# Designing a helical minibinder against UDP-N-acetylglucosamine kinase

The target, a UDP-N-acetylglucosamine kinase from Cyanophyceae: MTTIAITGLPGSGKTHLATALSLALQARGDASLLLHTDLLKVTLRQFDLPLTGPTYRGDIAAKLAAVRPYLEAQVAKAQRDRYYLVIEGTLALGFQPASGGSVCLELPAAERQRRIASKPIAARASLATSDLTAYAQLLRQQTPVAALRLDAMQPVAAQVQAILSAIAPA

The starting binder, 74 residues long: SQSIKNALNNLKDFFQGLLKFLFDHYEKLKEELKKNPGDKKIKKKIKMIKKSLKKVSKVYKKQLKQLEKAIKKS

Predicted complex (target, then binder):
């Protein structure tokens, strides 16, 4: 069965897209599960990694290494038990599922800057850190070459249809 | 379908395991706070675990409802 890993900058609409995709799969009669990688940050405690703030803050490489084996185990479980698995979040960075594909949801820099500028000062501080800049660079460098790149400015329904077309049998 | 039933069982296993992990950590932090009643770092961690428990429970209930609805249609 196909696993779809969805990445992108915080605020790009990854969660909304992943939810819509999971519902679309279920609406056509396919079994599917949705995994939000931010739910895994509490398990980072066993690796003495920070639990406060956004998942992209701090040592992102250590966080990715800590969650990667769990993501691989979930993919293997979905393959054995024959259901679709949709994985979304900042901790899916660079993850190419063994049976499936990856999606990178792209938000233009000017639009991202405009959204940051329109937020309250407290929310702005959490979004405009050097860790976010480092994450954006890693996203560019580590997104798989075969990844489906989607425009976050498009309607979510169009993004879902692009994914469904890309995973359709030949 | 067996695939939908398998997905339901694996959903339950995932969320129940995560909720147990969070609850066990919450209980450990409560015991640590008894030993250090004024420790603001422990209090902040407890507040975070409570927020995480609430979020995980909400996501679980929503996804469980969606899969149970899919089973009724199959």
């Amino acid at each position: 069965m196909t696993t779809i890993a969805i990445t992108g900058l915080p605020g790009s609409g990854k969660t909304h897209l992943a939810t819509a995709l999971s519902l679309a799969l279920q609406a056509r009669g396919d079994a599917s599960l949705l995994l939000h990688t931010d739910l895994l940050k509490v398990t980072l405690r066993q690796f003495d990694l920070p639990l406060t703030g956004p998942t992209y803050r701090g040592d992102i490489a250590a966080k990715l290494a800590a969650v990667r084996p769990y993501l691989e185990a979930q993919v293997a479980k979905a393959q054995r038990d024959r259901y679709y698995l949709v994985i979304e979040g900042t901790l899916a960075l660079g993850f190419q599922p063994a049976s499936g594909g990856s999606v990178c949801l792209e938000l233009p820099a000017a639009e991202r800057q405009r959204r940051i500028a329109s937020k309250p000062i407290a929310a702005r501080a959490s979004l405009a850190t050097s860790d976010l800049t480092a994450y954006a660079q890693l996203l560019r460098q580590q997104t798989p070459v075969a990844a489906l790149r989607l425009d976050a400015m498009q309607p979510v329904a169009a993004q879902v249809q692009a994914i469904l077309s890309a995973i359709a049998p030949a | 379908s067996q695939s939908i039933k398998n997905a339901l069982n694996n959903l339950k296993d995932f969320f129940q395991g995560l909720l147990k992990f969070l609850f066990d950590h919450y209980e450990k932090l409560k015991e640590e706070l008894k030993k250090n009643p004024g420790d603001k770092k422990i209090k902040k961690k407890i507040k975070m675990i409570k927020k995480s428990l609430k979020k995980v429970s909400k996501v679980y209930k929503k996804q469980l409802k969606q899969l149970e609805k899919a089973i009724k249609k199959s």

The site combines a target strand (S32 to H36), a helical stretch (D38 to F47) and a polar edge around K77, D81, R82 and Y83. Binder helix 1 runs from that edge across the strand to the helical stretch, while helix 2 returns past target D38 and L34. All structures and binding outcomes here are computed predictions, with nothing measured at the bench.

Each mutant is made from the running best and compared with it. Swaps always name binder residues.

## Helix 1 along the strand and helical stretch

In A7L+F14Y, the small A7 starts out against target L33 and Y83, and F14 against target L35, L40 and Y70. The modelled interface deteriorates sharply, and the binder cannot be placed reliably. Both swaps add bulk, so crowding is plausible, but neither can be blamed individually.

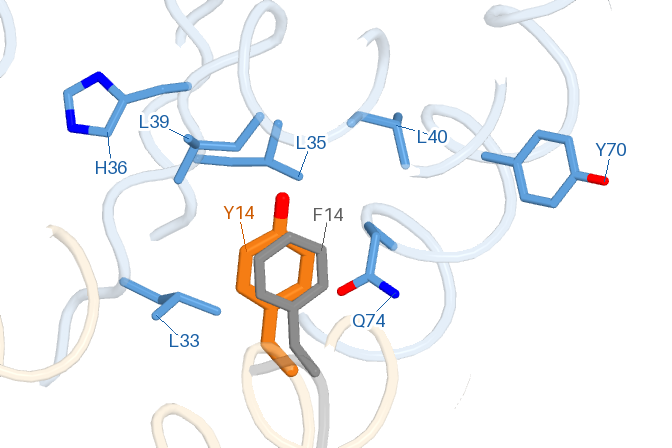
F14Y near target L35, L40 and Y70, with the old side chain gray, the new one orange and target residues blue. Each close-up shows one of several predicted models, with close polar atoms joined by dashes; some don't hold up in repeat predictions, and the text doesn't count them.

N10Y+Q66Y alters both helices. N10 touches target K77 and hydrogen-bonds to D81 and Y83, while Q66 rests on target L23. This mutant is predicted to bind far worse, again without a trustworthy placement. A tyrosine may be too large for the polar niche at position 10, though Q66Y could also contribute.

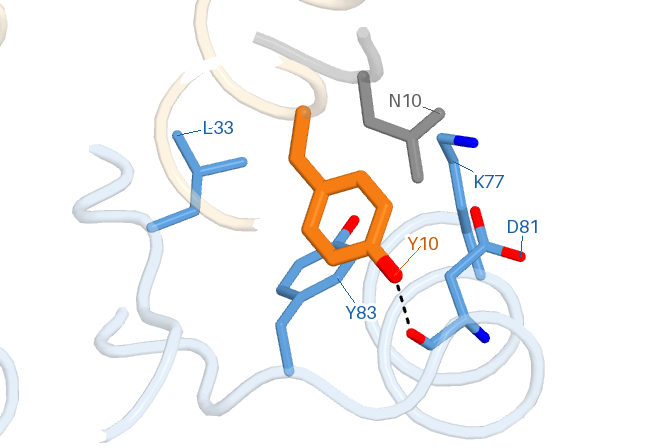
N10Y beside target K77, D81 and Y83.

F21L replaces a ring lying on target V42 and T43. The modelled interface improves, and the mutant becomes the running best. The leucine only brushes T43, while binder F14 trades target Y70 for Q74. The local contacts do not explain the gain; perhaps the smaller side chain lets the helix settle differently.

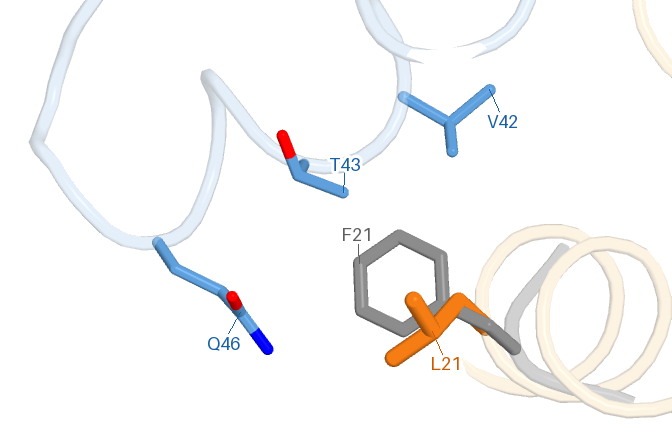
F21L beside target V42, T43 and Q46.

Next comes N6H+A7P+L11Q+L22Y. On the target, N6 touches D81, A7 meets L33 and Y83, L11 covers L33, and L22 grazes V42. The mutant comes out far behind in the prediction, and the binder shifts. Its P7, Q11 and Y22 form hydrogen bonds with target Q26, L34 and T43 respectively, but H6 finds no lasting partner, and the bonds from binder S3 to target R82 and binder N10 to target D81 disappear. Proline tends to disrupt a helix at this depth, which may help dislodge its start.

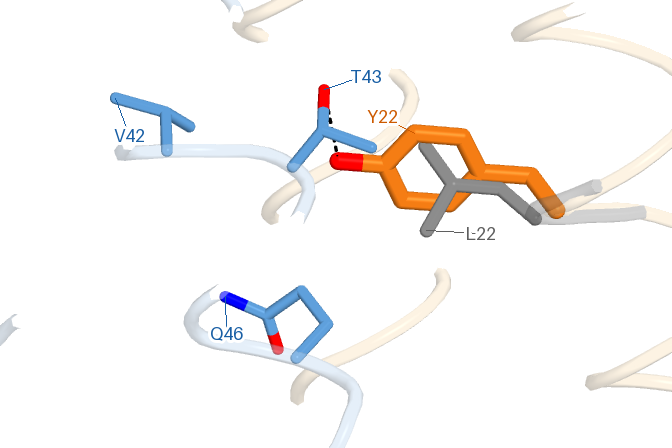
L22Y near target V42, T43 and Q46, with the old binder laid onto the new pose.

F14N+L21H puts polar groups where F14 meets target L35, L40 and Q74 and where L21 skims target T43. Predicted binding is essentially unchanged, so the running best stays. N14 hydrogen-bonds to target Q74 and K77, H21 reaches target F47, and binder K55 loses its salt bridge to target D38. The new interactions may offset the lost ones.

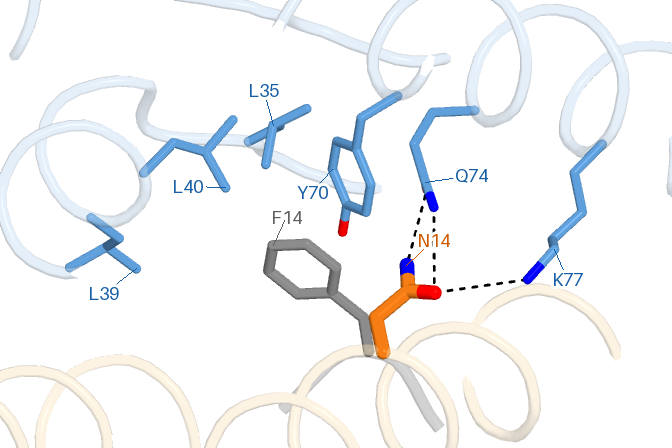
F14N among target L35, L40, Q74 and K77.

L18W enlarges a residue that only lightly touches target L39. The swap is expected to reduce affinity greatly. The tryptophan does reach target L35, L39 and L40, but binder A7 leaves target L33, binder F14 leaves target L40, and binder N10 loses its bond to target Y83. The big ring probably wedges its neighbors away, so a local gain costs the wider fit.

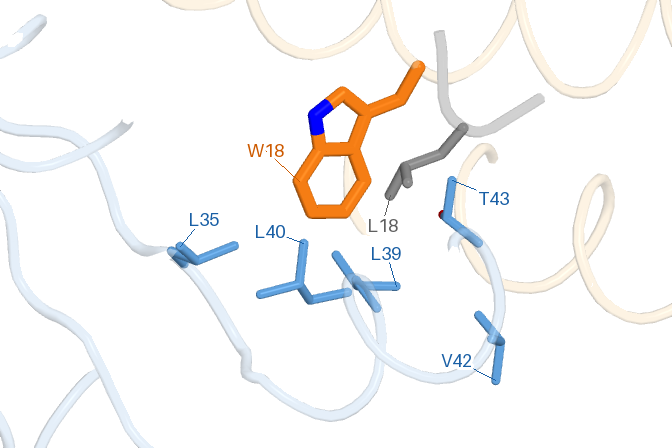
W18 of the L18W mutant against target L35, L39 and L40.

## The polar edge and nearby loop

N10Q+F14L lengthens the amide that bonds to target D81 and Y83 and shrinks the ring on target L35, L40 and Q74. It underperforms badly in silico. Q10 bonds to target K77 instead, although it still touches Y83, and L14 keeps only L35. Altered reach at position 10 and thinner packing at 14 could both matter.

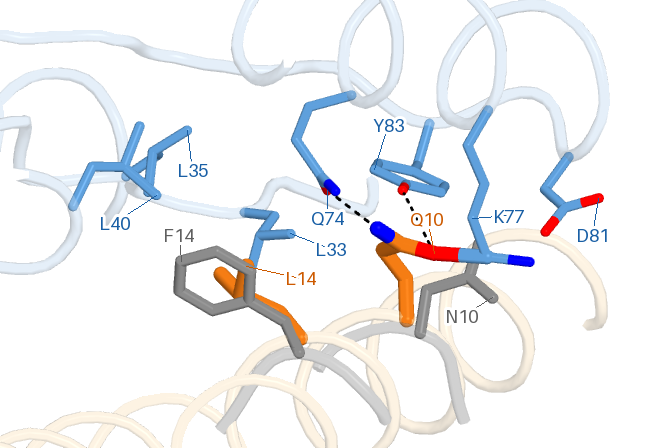
N10Q and F14L near target L35, L40, K77, D81 and Y83.

In S3Y+A7Y+F14I+M48L, the outgoing S3 bonds to the backbone of target R82, A7 sits on target L33 and Y83, and F14 covers target L35, L40 and Q74. M48 has no consistent partner. Predicted binding is far worse, and no dependable arrangement emerges. Crowding by tyrosine at position 7 is one possible cause among several.

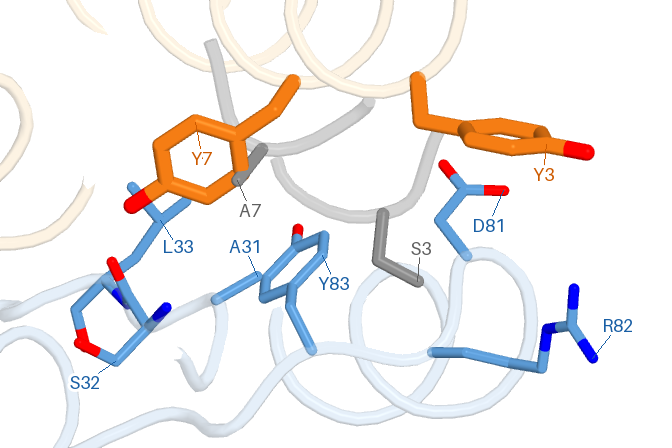
A7Y and S3Y near target L33, R82 and Y83, with the mutant laid onto the earlier design's pose.

I4H+M48R changes I4, which leans on target A31, and the unengaged M48. The pair comes out ahead in the prediction and is carried forward. H4 keeps the A31 contact, while R48 lies near target R45, a normally unfavorable pairing of like charges. Elsewhere, binder Q63 gains a hydrogen bond to target H36 and binder A70 meets target Q26. A small adjustment of helix 2 may be responsible, but neither swap can be credited alone.

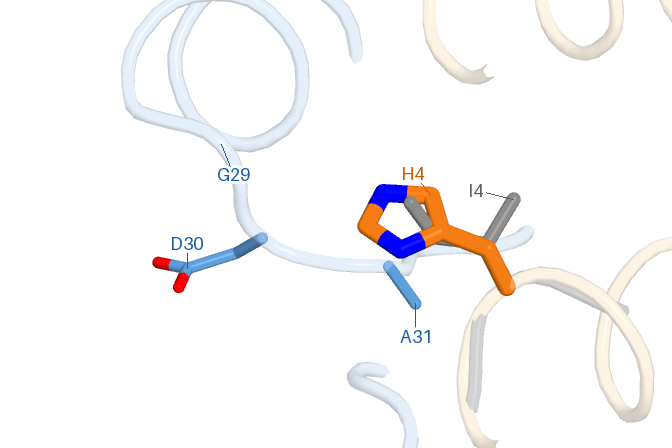
I4H beside target G29, D30 and A31.

Consider A7W+F15K+L21M+L67M. On the target, A7 contacts L33 and Y83, F15 contacts L39, L21 meets T43 and F47, and L67 skims Q26, S32 and L33. The modelled interface deteriorates greatly. W7 now lies against target Q26, A31 and S32, K15 has no stable partner, M21 retains F47, and M67 rests on Q26. Binder S3, H4 and N6 lose their holds on target R82, A31 and D81, suggesting that the tryptophan pries up the start of the helix.

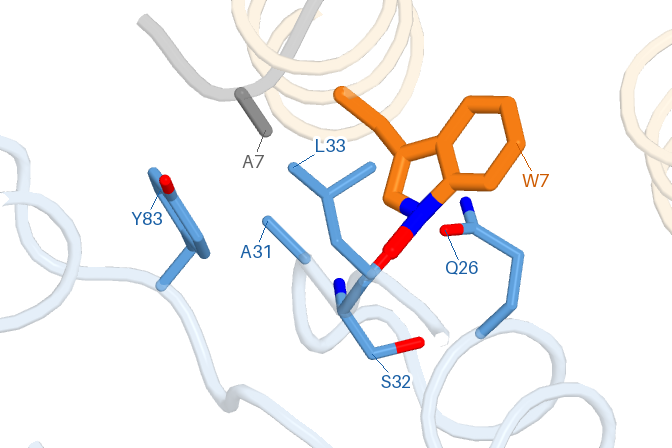
A7W among target Q26, A31, S32, L33 and Y83.

S3P+A7V+N10D+L11A reworks the same stretch. Beforehand, S3 bonds to the backbone of target R82, A7 touches target L33 and Y83, N10 bonds to target D81 and Y83, and L11 lies on L33. The combination outperforms the running best in silico and replaces it. P3 rests against R82, V7 keeps both L33 and Y83, and A11 just grazes L33. D10 retains the Y83 bond despite sitting near the like charge of D81, and binder S52 gains a bond to the backbone of target V42.

Proline is generally well tolerated in the first turn of a helix, and a slightly larger residue at 7 may complement a smaller one at 11. These remain inferences, since the swaps arrive together.

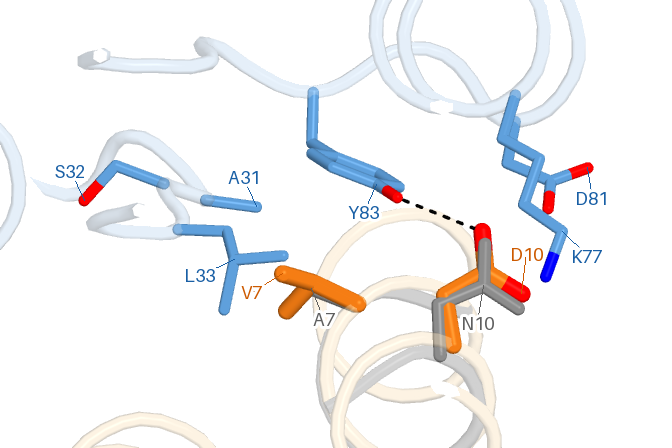
N10D and A7V near target L33, K77, D81 and Y83.

## Contacts shared between the helices

H4L+D10Y+F15W+K55V replaces H4 on target A31, D10 on target Y83, F15 on target L39, and K55, which touches L39 and forms a salt bridge with target D38. The mutant is predicted to bind far worse and has no reliable docking position. As with N10Y, tyrosine at 10 is a suspect, though added bulk at 15 or the missing lysine could also hurt.

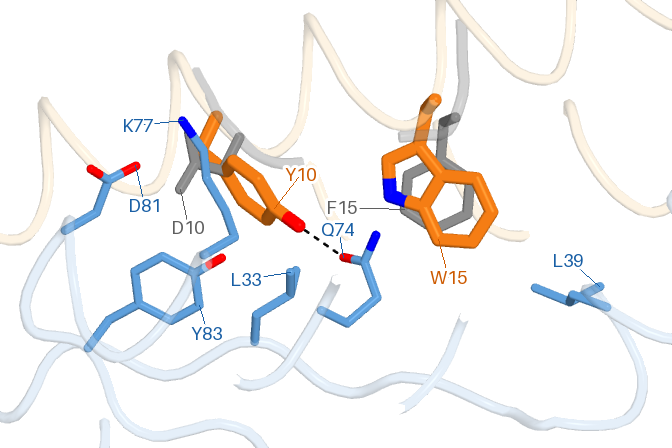
D10Y and F15W near target L39, K77, D81 and Y83.

In P3R+D10N+F14N+K55L, the old target contacts are R82 for P3, Y83 for D10, L35, L40 and Q74 for F14, and D38 and L39 for K55. The prediction puts it far behind. R3 brings positive charge beside R82, N10 bonds to D81 and Y83, N14 bonds to Q74, and L55 keeps L39 without the salt bridge. Both asparagines were tolerated earlier, so suspicion falls more on positions 3 and 55, or on the combination.

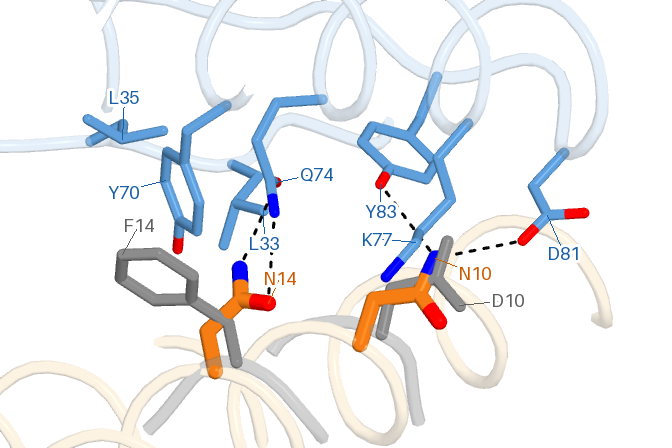
D10N and F14N near target Q74, K77, D81 and Y83.

V7A+F14L+L18I+V59A trims or reshapes nonpolar side chains. On the target, V7 touches L33 and Y83, F14 covers L35, L40 and Q74, L18 meets L39 and T43, and V59 meets L39. The set is expected to reduce affinity. A7 keeps only Y83, and L14, I18 and A59 make only glancing contact. Looser packing across the nonpolar face is the likely reason.

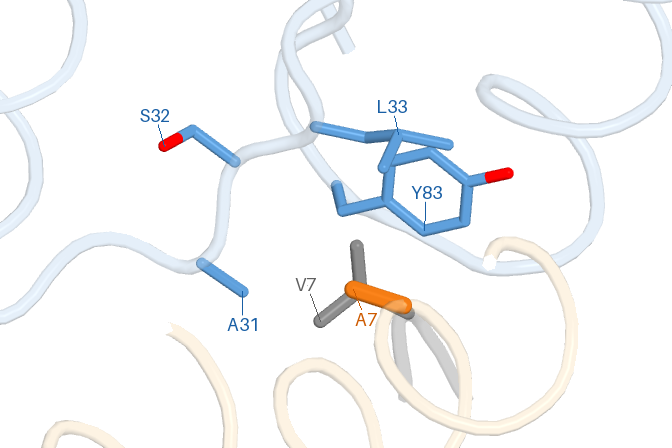
V7A beside target L33 and Y83.

H25R+Q63E changes H25, which lies on target F47, and Q63, which touches target L34 and bonds to its backbone. The mutant is about level in silico and is not kept. R25 still meets F47, whereas E63 loses the bond and only brushes target L33, L34 and H36. That bond may contribute little, or R25 may compensate.

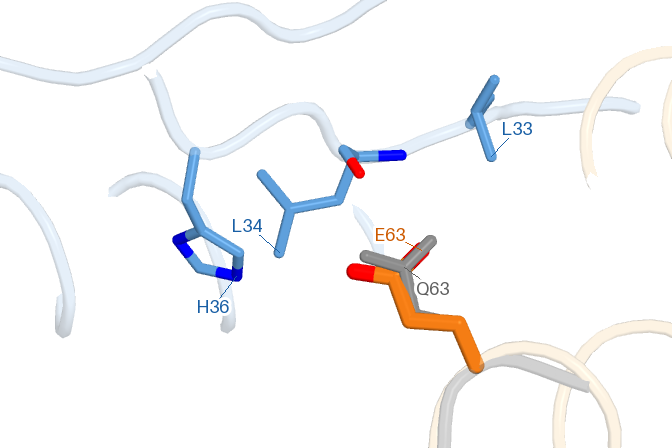
Q63E beside target L33, L34 and H36.

## The interface as a whole

The best design overall carries S3P+I4H+A7V+N10D+L11A+F21L+M48R. It is predicted to bind far better than the start, and its interface is modelled with confidence.

Its sequence: SQPHKNVLNDAKDFFQGLLKLLFDHYEKLKEELKKNPGDKKIKKKIKRIKKSLKKVSKVYKKQLKQLEKAIKKS

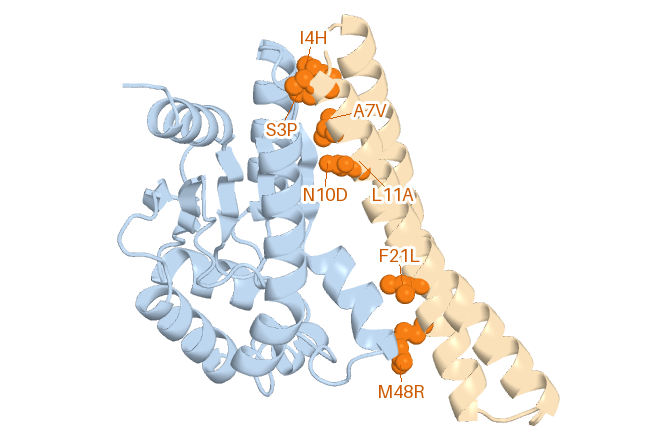
The whole final complex, with the target pale blue, the binder pale orange and side chains that differ from the start as orange spheres.

The predictions favor a helix 1 whose start stays close to the target, with binder P3 on R82, H4 on A31 and N6 on D81. Position 7 suits a small side chain, alanine or valine, against target L33 and Y83. Position 10 suits a short polar one, asparagine or aspartate, that can bond to Y83. Every mutant with a bulkier residue at either position fares much worse in the model, although always alongside other swaps.

In the middle, the predictions favor nonpolar coverage of target L35, L39, L40 and T43 by binder F14, F15, L18 and V59, with leucine preferred to phenylalanine at 21. Asparagine at 14 can be tolerated when paired with H21. Helix 2 adds S52 against target V42 and K55 against target D38, while position 63 appears more permissive.

The clearest thing to avoid is tryptophan at 18. Proline at 7, trimming several nonpolar contacts at once, and replacing K55 with a nonpolar residue also accompany poorer predictions.